# An antibody Fv against a DUF1653 domain-containing protein

The target is a DUF1653 domain-containing protein from the TACK group.

Target sequence: MTEDKFKNEKIKLTPETGFNLVGMDYFAEPGNQLYLVEHFEMYQDALNAKKDRKNPDEYFVLYKGTGEEFFCR

Starting Fv, with each chain numbered sequentially: VH: QVQLQQPGAELVKPGASVKLSCKASGYTFSFSLIHWVKQRPGRGLEWIGRISTFFGAAKYNEKFKSKATLTVDKPSSTAYMQLSSLTSEDSAVYYCARQDLQSPPGELYWGQGTTLTVSS VL: QAVVTQESALTTSPGETVTLTCRSSTGAVATSHVVNWVQEKPDHLFTGLIGGGNSRMPGVPARFSGSLIGDKAALTITGAQTEDEAIYFCALSSNDGMVFGGGTKLTVL

Co-folded model of the target and the binder:
Amino acid sequence: MTEDKFKNEKIKLTPETGFNLVGMDYFAEPGNQLYLVEHFEMYQDALNAKKDRKNPDEYFVLYKGTGEEFFCR
Amino acid sequence: QVQLQQPGAELVKPGASVKLSCKASGYTFSFSLIHWVKQRPGRGLEWIGRISTFFGAAKYNEKFKSKATLTVDKPSSTAYMQLSSLTSEDSAVYYCARQDLQSPPGELYWGQGTTLTVSS
Amino acid sequence: QAVVTQESALTTSPGETVTLTCRSSTGAVATSHVVNWVQEKPDHLFTGLIGGGNSRMPGVPARFSGSLIGDKAALTITGAQTEDEAIYFCALSSNDGMVFGGGTKLTVL
Repeated sequence: MTEDKFKNEKIKLTPETGFNLVGMDYFAEPGNQLYLVEHFEMYQDALNAKKDRKNPDEYFVLYKGTGEEFFCR
Repeated sequence: QVQLQQPGAELVKPGASVKLSCKASGYTFSFSLIHWVKQRPGRGLEWIGRISTFFGAAKYNEKFKSKATLTVDKPSSTAYMQLSSLTSEDSAVYYCARQDLQSPPGELYWGQGTTLTVSS
Repeated sequence: QAVVTQESALTTSPGETVTLTCRSSTGAVATSHVVNWVQEKPDHLFTGLIGGGNSRMPGVPARFSGSLIGDKAALTITGAQTEDEAIYFCALSSNDGMVFGGGTKLTVL
């Protein structure tokens, strides 16, 4: 169940407080595709860091309560 | 089983737009990359871009950013590439290729290609 | 951006072993890219041969093998057959995108 591996990655990278900017590596093995870029206390700082990336659409802001709809965006 | 189906040919006029389709069948569409590739005689193969079927996020070769728009329709398991402001330089064979993100990276499955002819 | 170089043409005979190579202008192929080998036969028939980790795609004959030789990728056909006459492309892929070589026309006489 490779979808379960991806959901587990998301859970591991969702912080209890604040905001994590995470990246997606489409060429990593399943189960190791999401990676932490940086933790932020403020949402706007995470969002600005995402926008400064070369390919912003490959980066996501995770926080407690992030649903699957956020990733489908 | 056939994995990716593309129309064989499209004939369009200069200045128009066209939307090329790539329909997946027989397998789960929802966690893949769909790559689009252009082939012209003597020009080799050019990567146009890719789209994630899960995130809906696209990445483009800089050369094609103003020409191509990639979308997916999850209910129909179909990826689309729209090409705008068509000229004779856009006449080519266009392939889609699927990379299943649930498999080891680098396994690509190719569509049969659509021959696009831009002619008055 | 990287330029991927392949031999433009090679000629071999049935039963012989032939090796096609794939080189990147930016250095060692395997350190930052997934390498794919693709066969094109007449009328634009594309078939994936070799995927990541030099693994053969399902249904590809065992005479096709991928490898790394120094800083290059290689496709070896051990015991070439007349049906192997085709154009062979390598592709280097990463999150940044995909870059194709110019293709090698293999003639089997």

All structures and binding effects described here are computed predictions, not experimental measurements.

## The contacts around target Y26, F27 and F6

Trial 1. If we introduce heavy L33M with light V34G and D96E, what we see is looser predicted binding. In the parent sequence, heavy L33 rests against target Y26 and light V34 against target F27, while light D96 has no steady partner. The variant cannot be placed on the target with confidence. Glycine probably leaves F27 without support, but its effect cannot be separated from the other mutations, and none is kept.

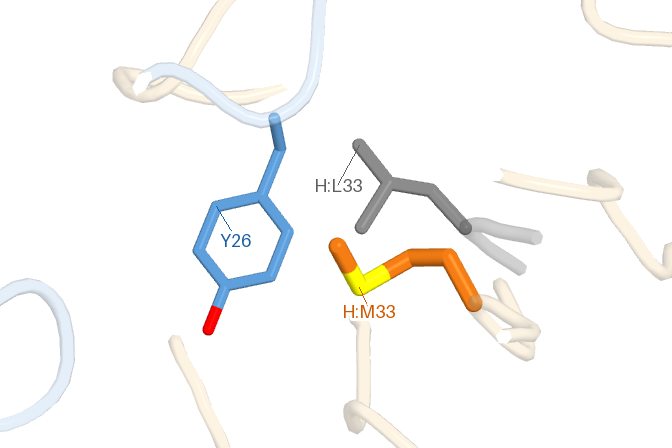
Heavy L33M beside target Y26, with the old side chain in gray, the new one in orange and the target in blue. The close-ups each come from a single predicted structure, whose polar contacts are dashed; the discussion ignores those that don't recur across predictions.

Trial 2. As far as binding the target goes, heavy F54I with heavy S103T is predicted to be about neutral. Heavy F54 touches target F6 and F71, and isoleucine keeps F6 while trading F71 for M24. Heavy 103 only grazes the target, near P30, as either serine or threonine. Gains elsewhere, including a hydrogen bond from heavy Q102 to target T2, may offset the hydrogen bonds lost to target Y26 and Q33. The parent sequence stays as it is.

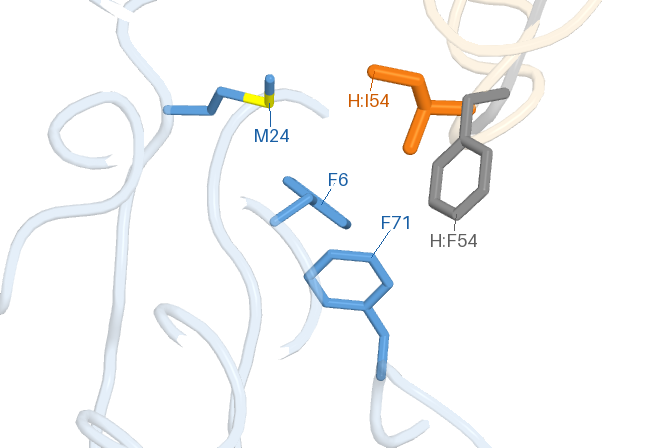
Heavy F54I with target F6, M24 and F71.

Trial 3. On the matter of light N95V, predicted binding suffers. The asparagine hydrogen-bonds to the backbone of target M24 and Y26, and the valine variant has no reliable bound structure. A valine side chain cannot make such bonds, so this stretch of backbone likely needs a polar partner. Light N95 stays.

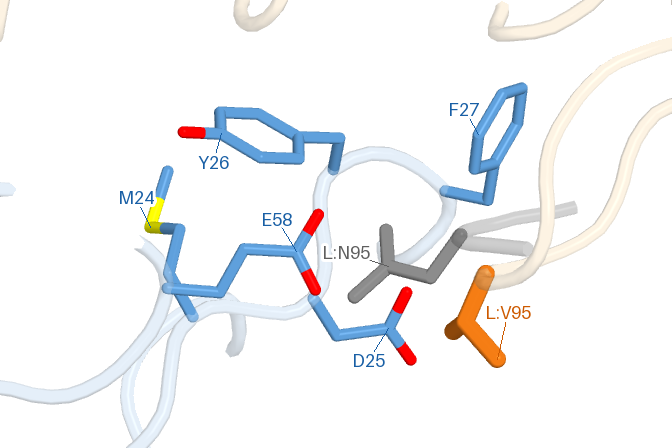
Light N95V, overlaid on the parent structure, with target M24, D25, Y26, F27 and E58.

Trial 4. If we introduce heavy S103T and light V34H, we see tighter predicted binding. Heavy 103 gives up its faint contact with target P30, and light H34 lies against target F27, as valine did. Light N95 exchanges its hydrogen bond to target M24 for one to D25 and also meets F27, while heavy S52 and F55 leave target Y26. The flat histidine ring may suit F27 better than valine does, though this trial alone cannot assign the credit. Both mutations enter the parent sequence.

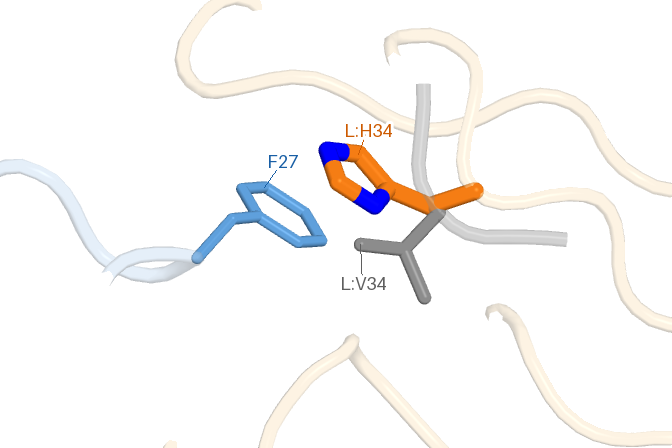
Light V34H beside target F27.

## Heavy CDR2 and its neighbours

Trial 5. For binding the target, the combination of heavy G56S, A57R and L101T is predicted to be detrimental. Heavy 56 loses a glancing contact with target R73. Where heavy A57 simply touches target D57, arginine also reaches F60 and hydrogen-bonds to the backbone of D57 and Y59, but it brings its positive charge close to target K50. Heavy T101 stays on target Y26 and loses leucine's backbone hydrogen bond to target Q33. Charge repulsion and lost bonds may outweigh the added contacts, and the mutations are dropped.

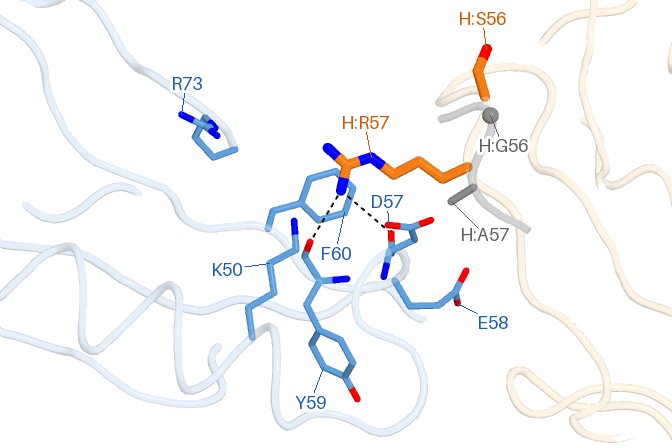
Heavy A57R and G56S with target K50, D57, Y59, F60 and R73.

Trial 6. With heavy F54I alone, predicted binding improves. In this parent sequence the phenylalanine contacts only target F71, whereas isoleucine sits against target F6 and M24, so the compact, branched side chain appears to fit this hydrophobic patch better. The variant differs from the neutral one in trial 2 only by light H34, which suggests that the histidine also contributes. Heavy I54 is carried forward.

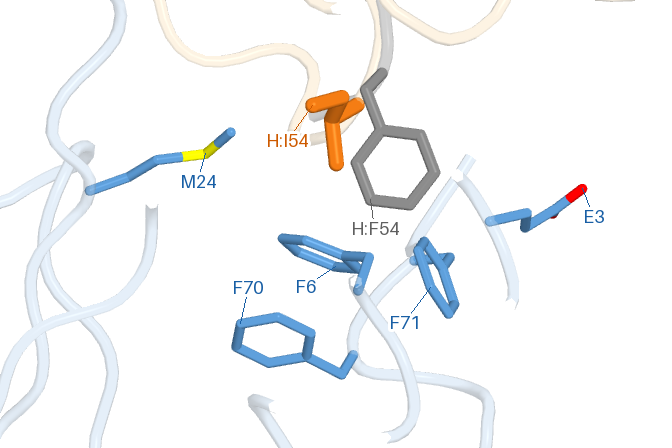
Heavy F54I with target E3, F6, M24, F70 and F71.

## The walls around target F27

Trial 7. If we introduce heavy L33M and P105V with light H34Y, the prediction is much looser binding. Heavy L33 supports target Y26, while heavy P105 and light H34 both flank target F27. No dependable placement emerges for the variant. Tyrosine may crowd the site, or losing proline may slacken the loop, but the causes cannot be separated. Heavy L33M again appears only alongside other mutations, so its own effect is unknown. None is kept.

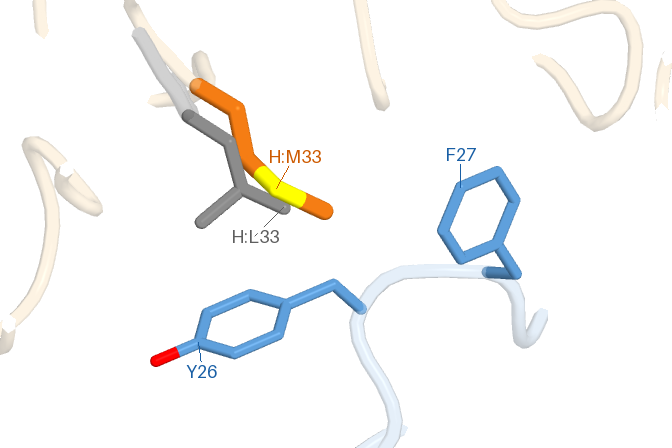
Heavy L33M with target Y26 and F27.

Trial 8. As far as predicted binding goes, heavy Q99I with heavy G106P is strongly detrimental. Heavy Q99 hydrogen-bonds to the backbone of target Y26 and leans on F27, which heavy G106 just brushes. The variant's position on the target is too uncertain to give contacts. Isoleucine removes a polar amide and proline restricts a flexible backbone, and either could disturb the fit. The parent sequence is unchanged.

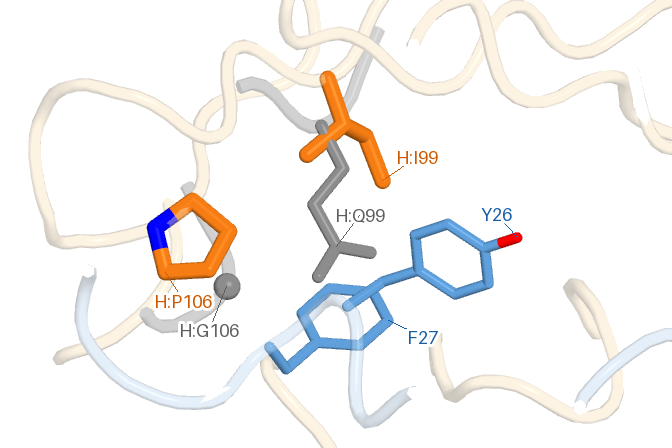
Heavy Q99I and G106P with target Y26 and F27.

## The hydrophobic patch around target F6

Trial 9. On the matter of heavy I54L with light H34V, predicted binding suffers greatly. Heavy I54 sits on target F6 and M24 and light H34 on target F27, but the variant yields no trustworthy complex. Giving up the histidine probably accounts for some of the loss. However, the trial 2 variant keeps a defined interface and differs from this one only in having isoleucine at heavy 54, so leucine's different branching seems to fit poorly too. Neither mutation is kept.

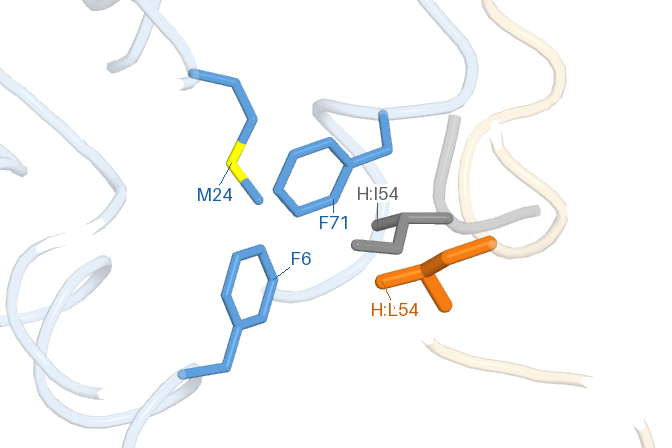
Heavy I54L with target F6, M24 and F71.

Trial 10. If we introduce heavy F55S, we see looser modelled binding. The phenylalanine nestles among target F6, F60 and F70. Serine keeps F60 and meets F71 but loses F6 and F70. A new salt bridge between heavy R50 and target D57 does not make up the difference, probably because a small polar side chain leaves the aromatic cluster poorly filled. Heavy F55 stays.

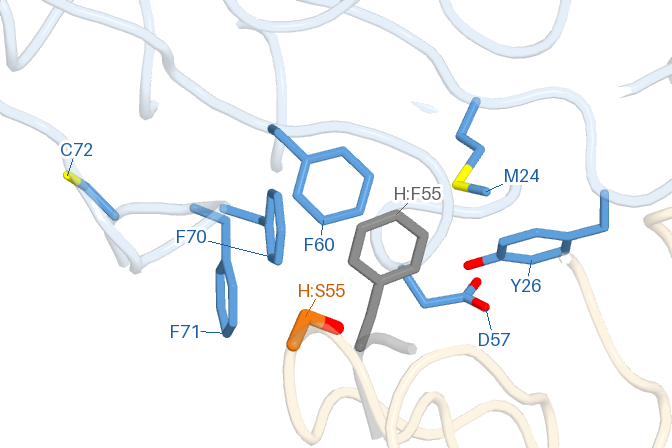
Heavy F55S with target D57, F60, F70 and F71 among the surrounding residues.

Trial 11. For binding the target, heavy F31L is predicted to be detrimental. The phenylalanine spans target T2, E3 and F6, whereas leucine reaches only E3, and the hydrogen bond from heavy Q102 to target T2 also disappears. Hydrophobicity alone seems insufficient here, and the breadth of the ring is likely what covers this surface. Heavy F31 is retained.

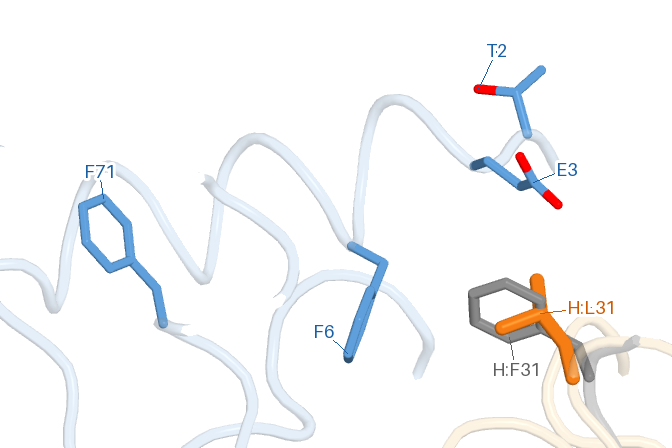
Heavy F31L with target T2, E3, F6 and F71.

## Target Y26 and the adjoining surface

Trial 12. With heavy L33F, heavy R50N and light N95R, predicted binding suffers severely. Heavy L33 and R50 both press against target Y26, and R50 forms a salt bridge with target E58. Light N95 hydrogen-bonds to target D25 and the Y26 backbone and touches F27. The variant has no convincing bound arrangement. Asparagine cannot preserve the salt bridge, and the two larger side chains may crowd the target loop, but no single mutation can be blamed. All are dropped.

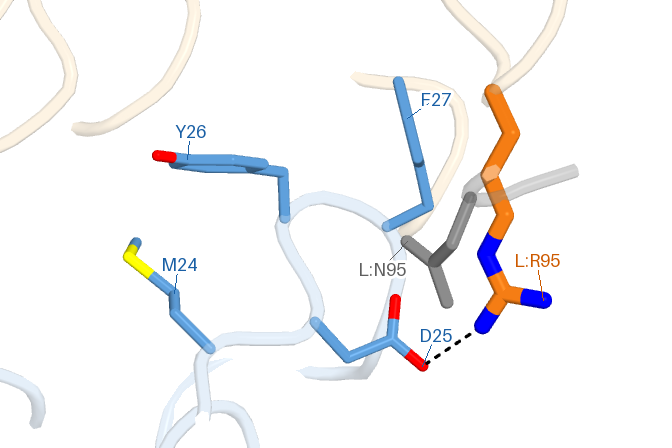
Light N95R with target M24, D25, Y26 and F27.

Trial 13. If we introduce heavy F31L and L101V together, we see much looser predicted binding. Heavy 31 goes from covering target T2, E3 and F6 to skimming T2. Heavy V101 keeps leucine's contact with target Y26 and its backbone hydrogen bond to Q33, but heavy Q99 loses its bond to the Y26 backbone. The drop exceeds that of F31L alone, so the shorter valine appears to add a cost, perhaps by shifting the loop. The parent sequence stands.

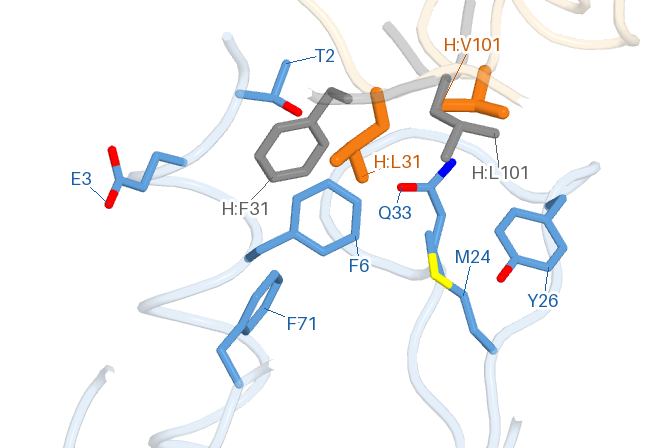
Heavy L101V and F31L with target T2, E3, F6, Y26 and Q33.

Trial 14. As far as predicted binding goes, heavy F55M and L101I with light S94T are strongly detrimental. Heavy M55 keeps target F60 and gains M24 but gives up F6 and F70. Heavy I101 preserves the contacts with target Y26 and Q33, and light 94 remains at the fringe of target F27. Elsewhere, heavy Q99 loses its hydrogen bond to Y26 and heavy P105 comes away from F27. Both the missing ring at heavy 55 and the branching near the backbone at heavy 101 are plausible causes. None of the mutations is carried forward.

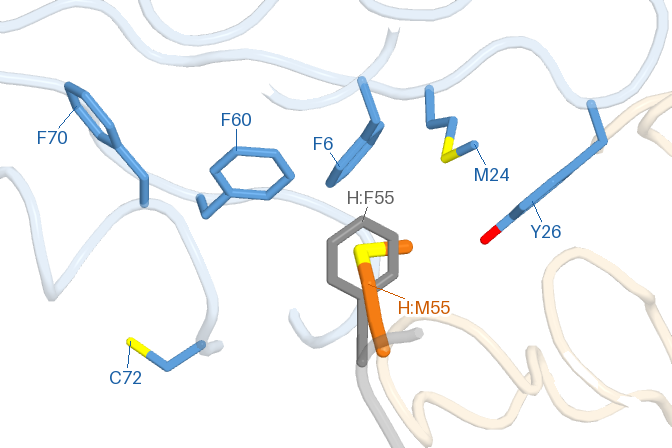
Heavy F55M with target F6, M24, F60 and F70.

## Heavy CDR3 along the target loop

Trial 15. On the matter of heavy P104Y and P105I with light G53T, predicted binding improves. Heavy P104 has no lasting contact, whereas tyrosine lies along target F27, A28, E29 and P30 and hydrogen-bonds to E29. Heavy I105 touches F27 more lightly than proline did, and light 53 has no steady partner before or after. Farther away, heavy I54 and K74 gain hydrogen bonds to the backbone of target C72. The tyrosine's ring and hydroxyl suit a partly polar loop, but its share of the gain is not isolated. All three mutations join the parent sequence.

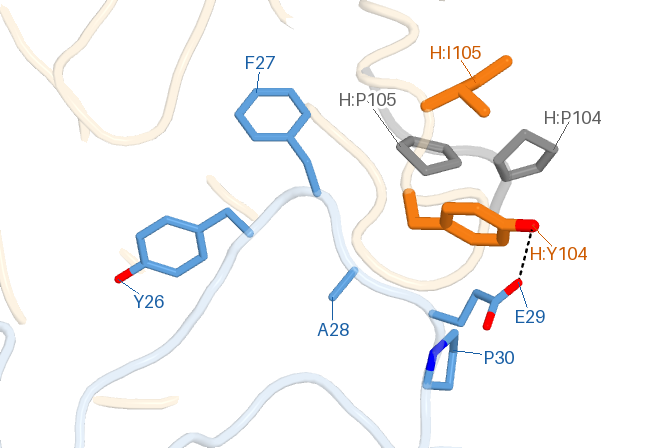
Heavy P104Y and P105I with target Y26, F27, A28, E29 and P30.

Trial 16. If we introduce heavy Q99I alone, the prediction is much looser binding. The glutamine rests on target F27, and the variant cannot be positioned reliably, as in trial 8 but now without heavy G106P. This parent sequence does not show the earlier hydrogen bond from Q99 to target Y26, so the contacts do not fully explain the size of the loss. A branched, nonpolar side chain may fit badly where the slender glutamine lies. Heavy Q99 stays.

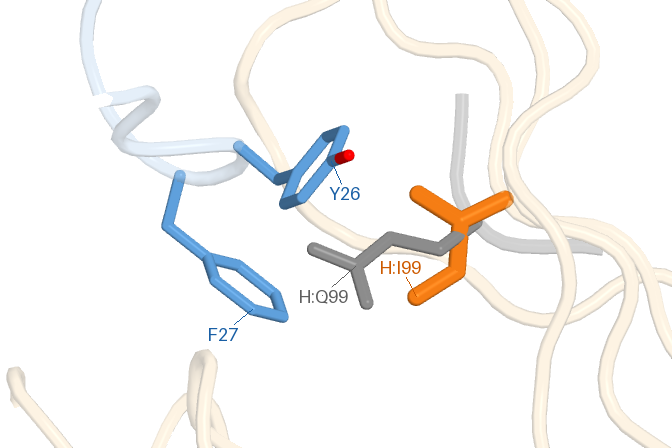
Heavy Q99I with target Y26 and F27.

## The whole interface

The best design comes from trial 15 and carries heavy F54I, S103T, P104Y and P105I with light V34H and G53T. It is predicted to bind far better than the starting Fv, with moderate confidence in the modelled interface.

Final sequence: VH: QVQLQQPGAELVKPGASVKLSCKASGYTFSFSLIHWVKQRPGRGLEWIGRISTIFGAAKYNEKFKSKATLTVDKPSSTAYMQLSSLTSEDSAVYYCARQDLQTYIGELYWGQGTTLTVSS VL: QAVVTQESALTTSPGETVTLTCRSSTGAVATSHHVNWVQEKPDHLFTGLIGGTNSRMPGVPARFSGSLIGDKAALTITGAQTEDEAIYFCALSSNDGMVFGGGTKLTVL

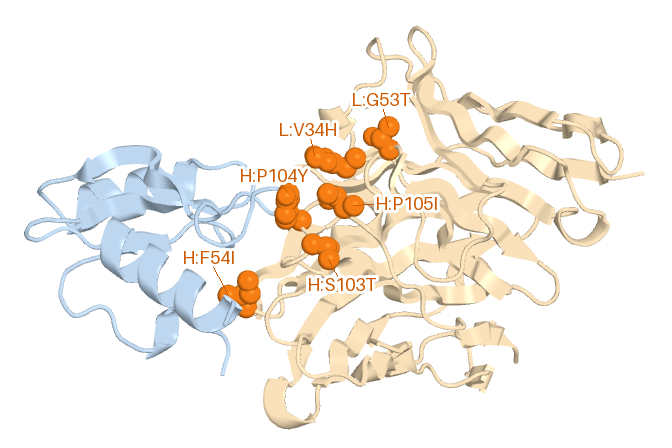
The final complex, with the target in pale blue, the binder in pale orange and the side chains that differ from the start as orange spheres.

The predictions favor a binder that encloses target Y26 and F27 and offers polar partners to the loop that carries them. Heavy L33, R50 and L101 surround Y26, with R50 also pairing with target E58. Glutamine at heavy 99 and histidine at light 34 are favored beside F27, as is asparagine at light 95 for its hydrogen bonds. Tyrosine at heavy 104 extends the contact to target P30, though it is tested only in combination.

On the patch formed by target F6, M24, F60, F70 and F71, the predictions favor hydrophobic side chains of particular shapes: aromatic rings at heavy 31 and 55, and isoleucine at heavy 54. They argue against smaller replacements for those rings, leucine at heavy 54, and branched nonpolar residues at heavy 99 or light 95. On the weaker evidence of combined mutations, they also disfavor threonine, valine or isoleucine at heavy 101 and a positive charge near target K50.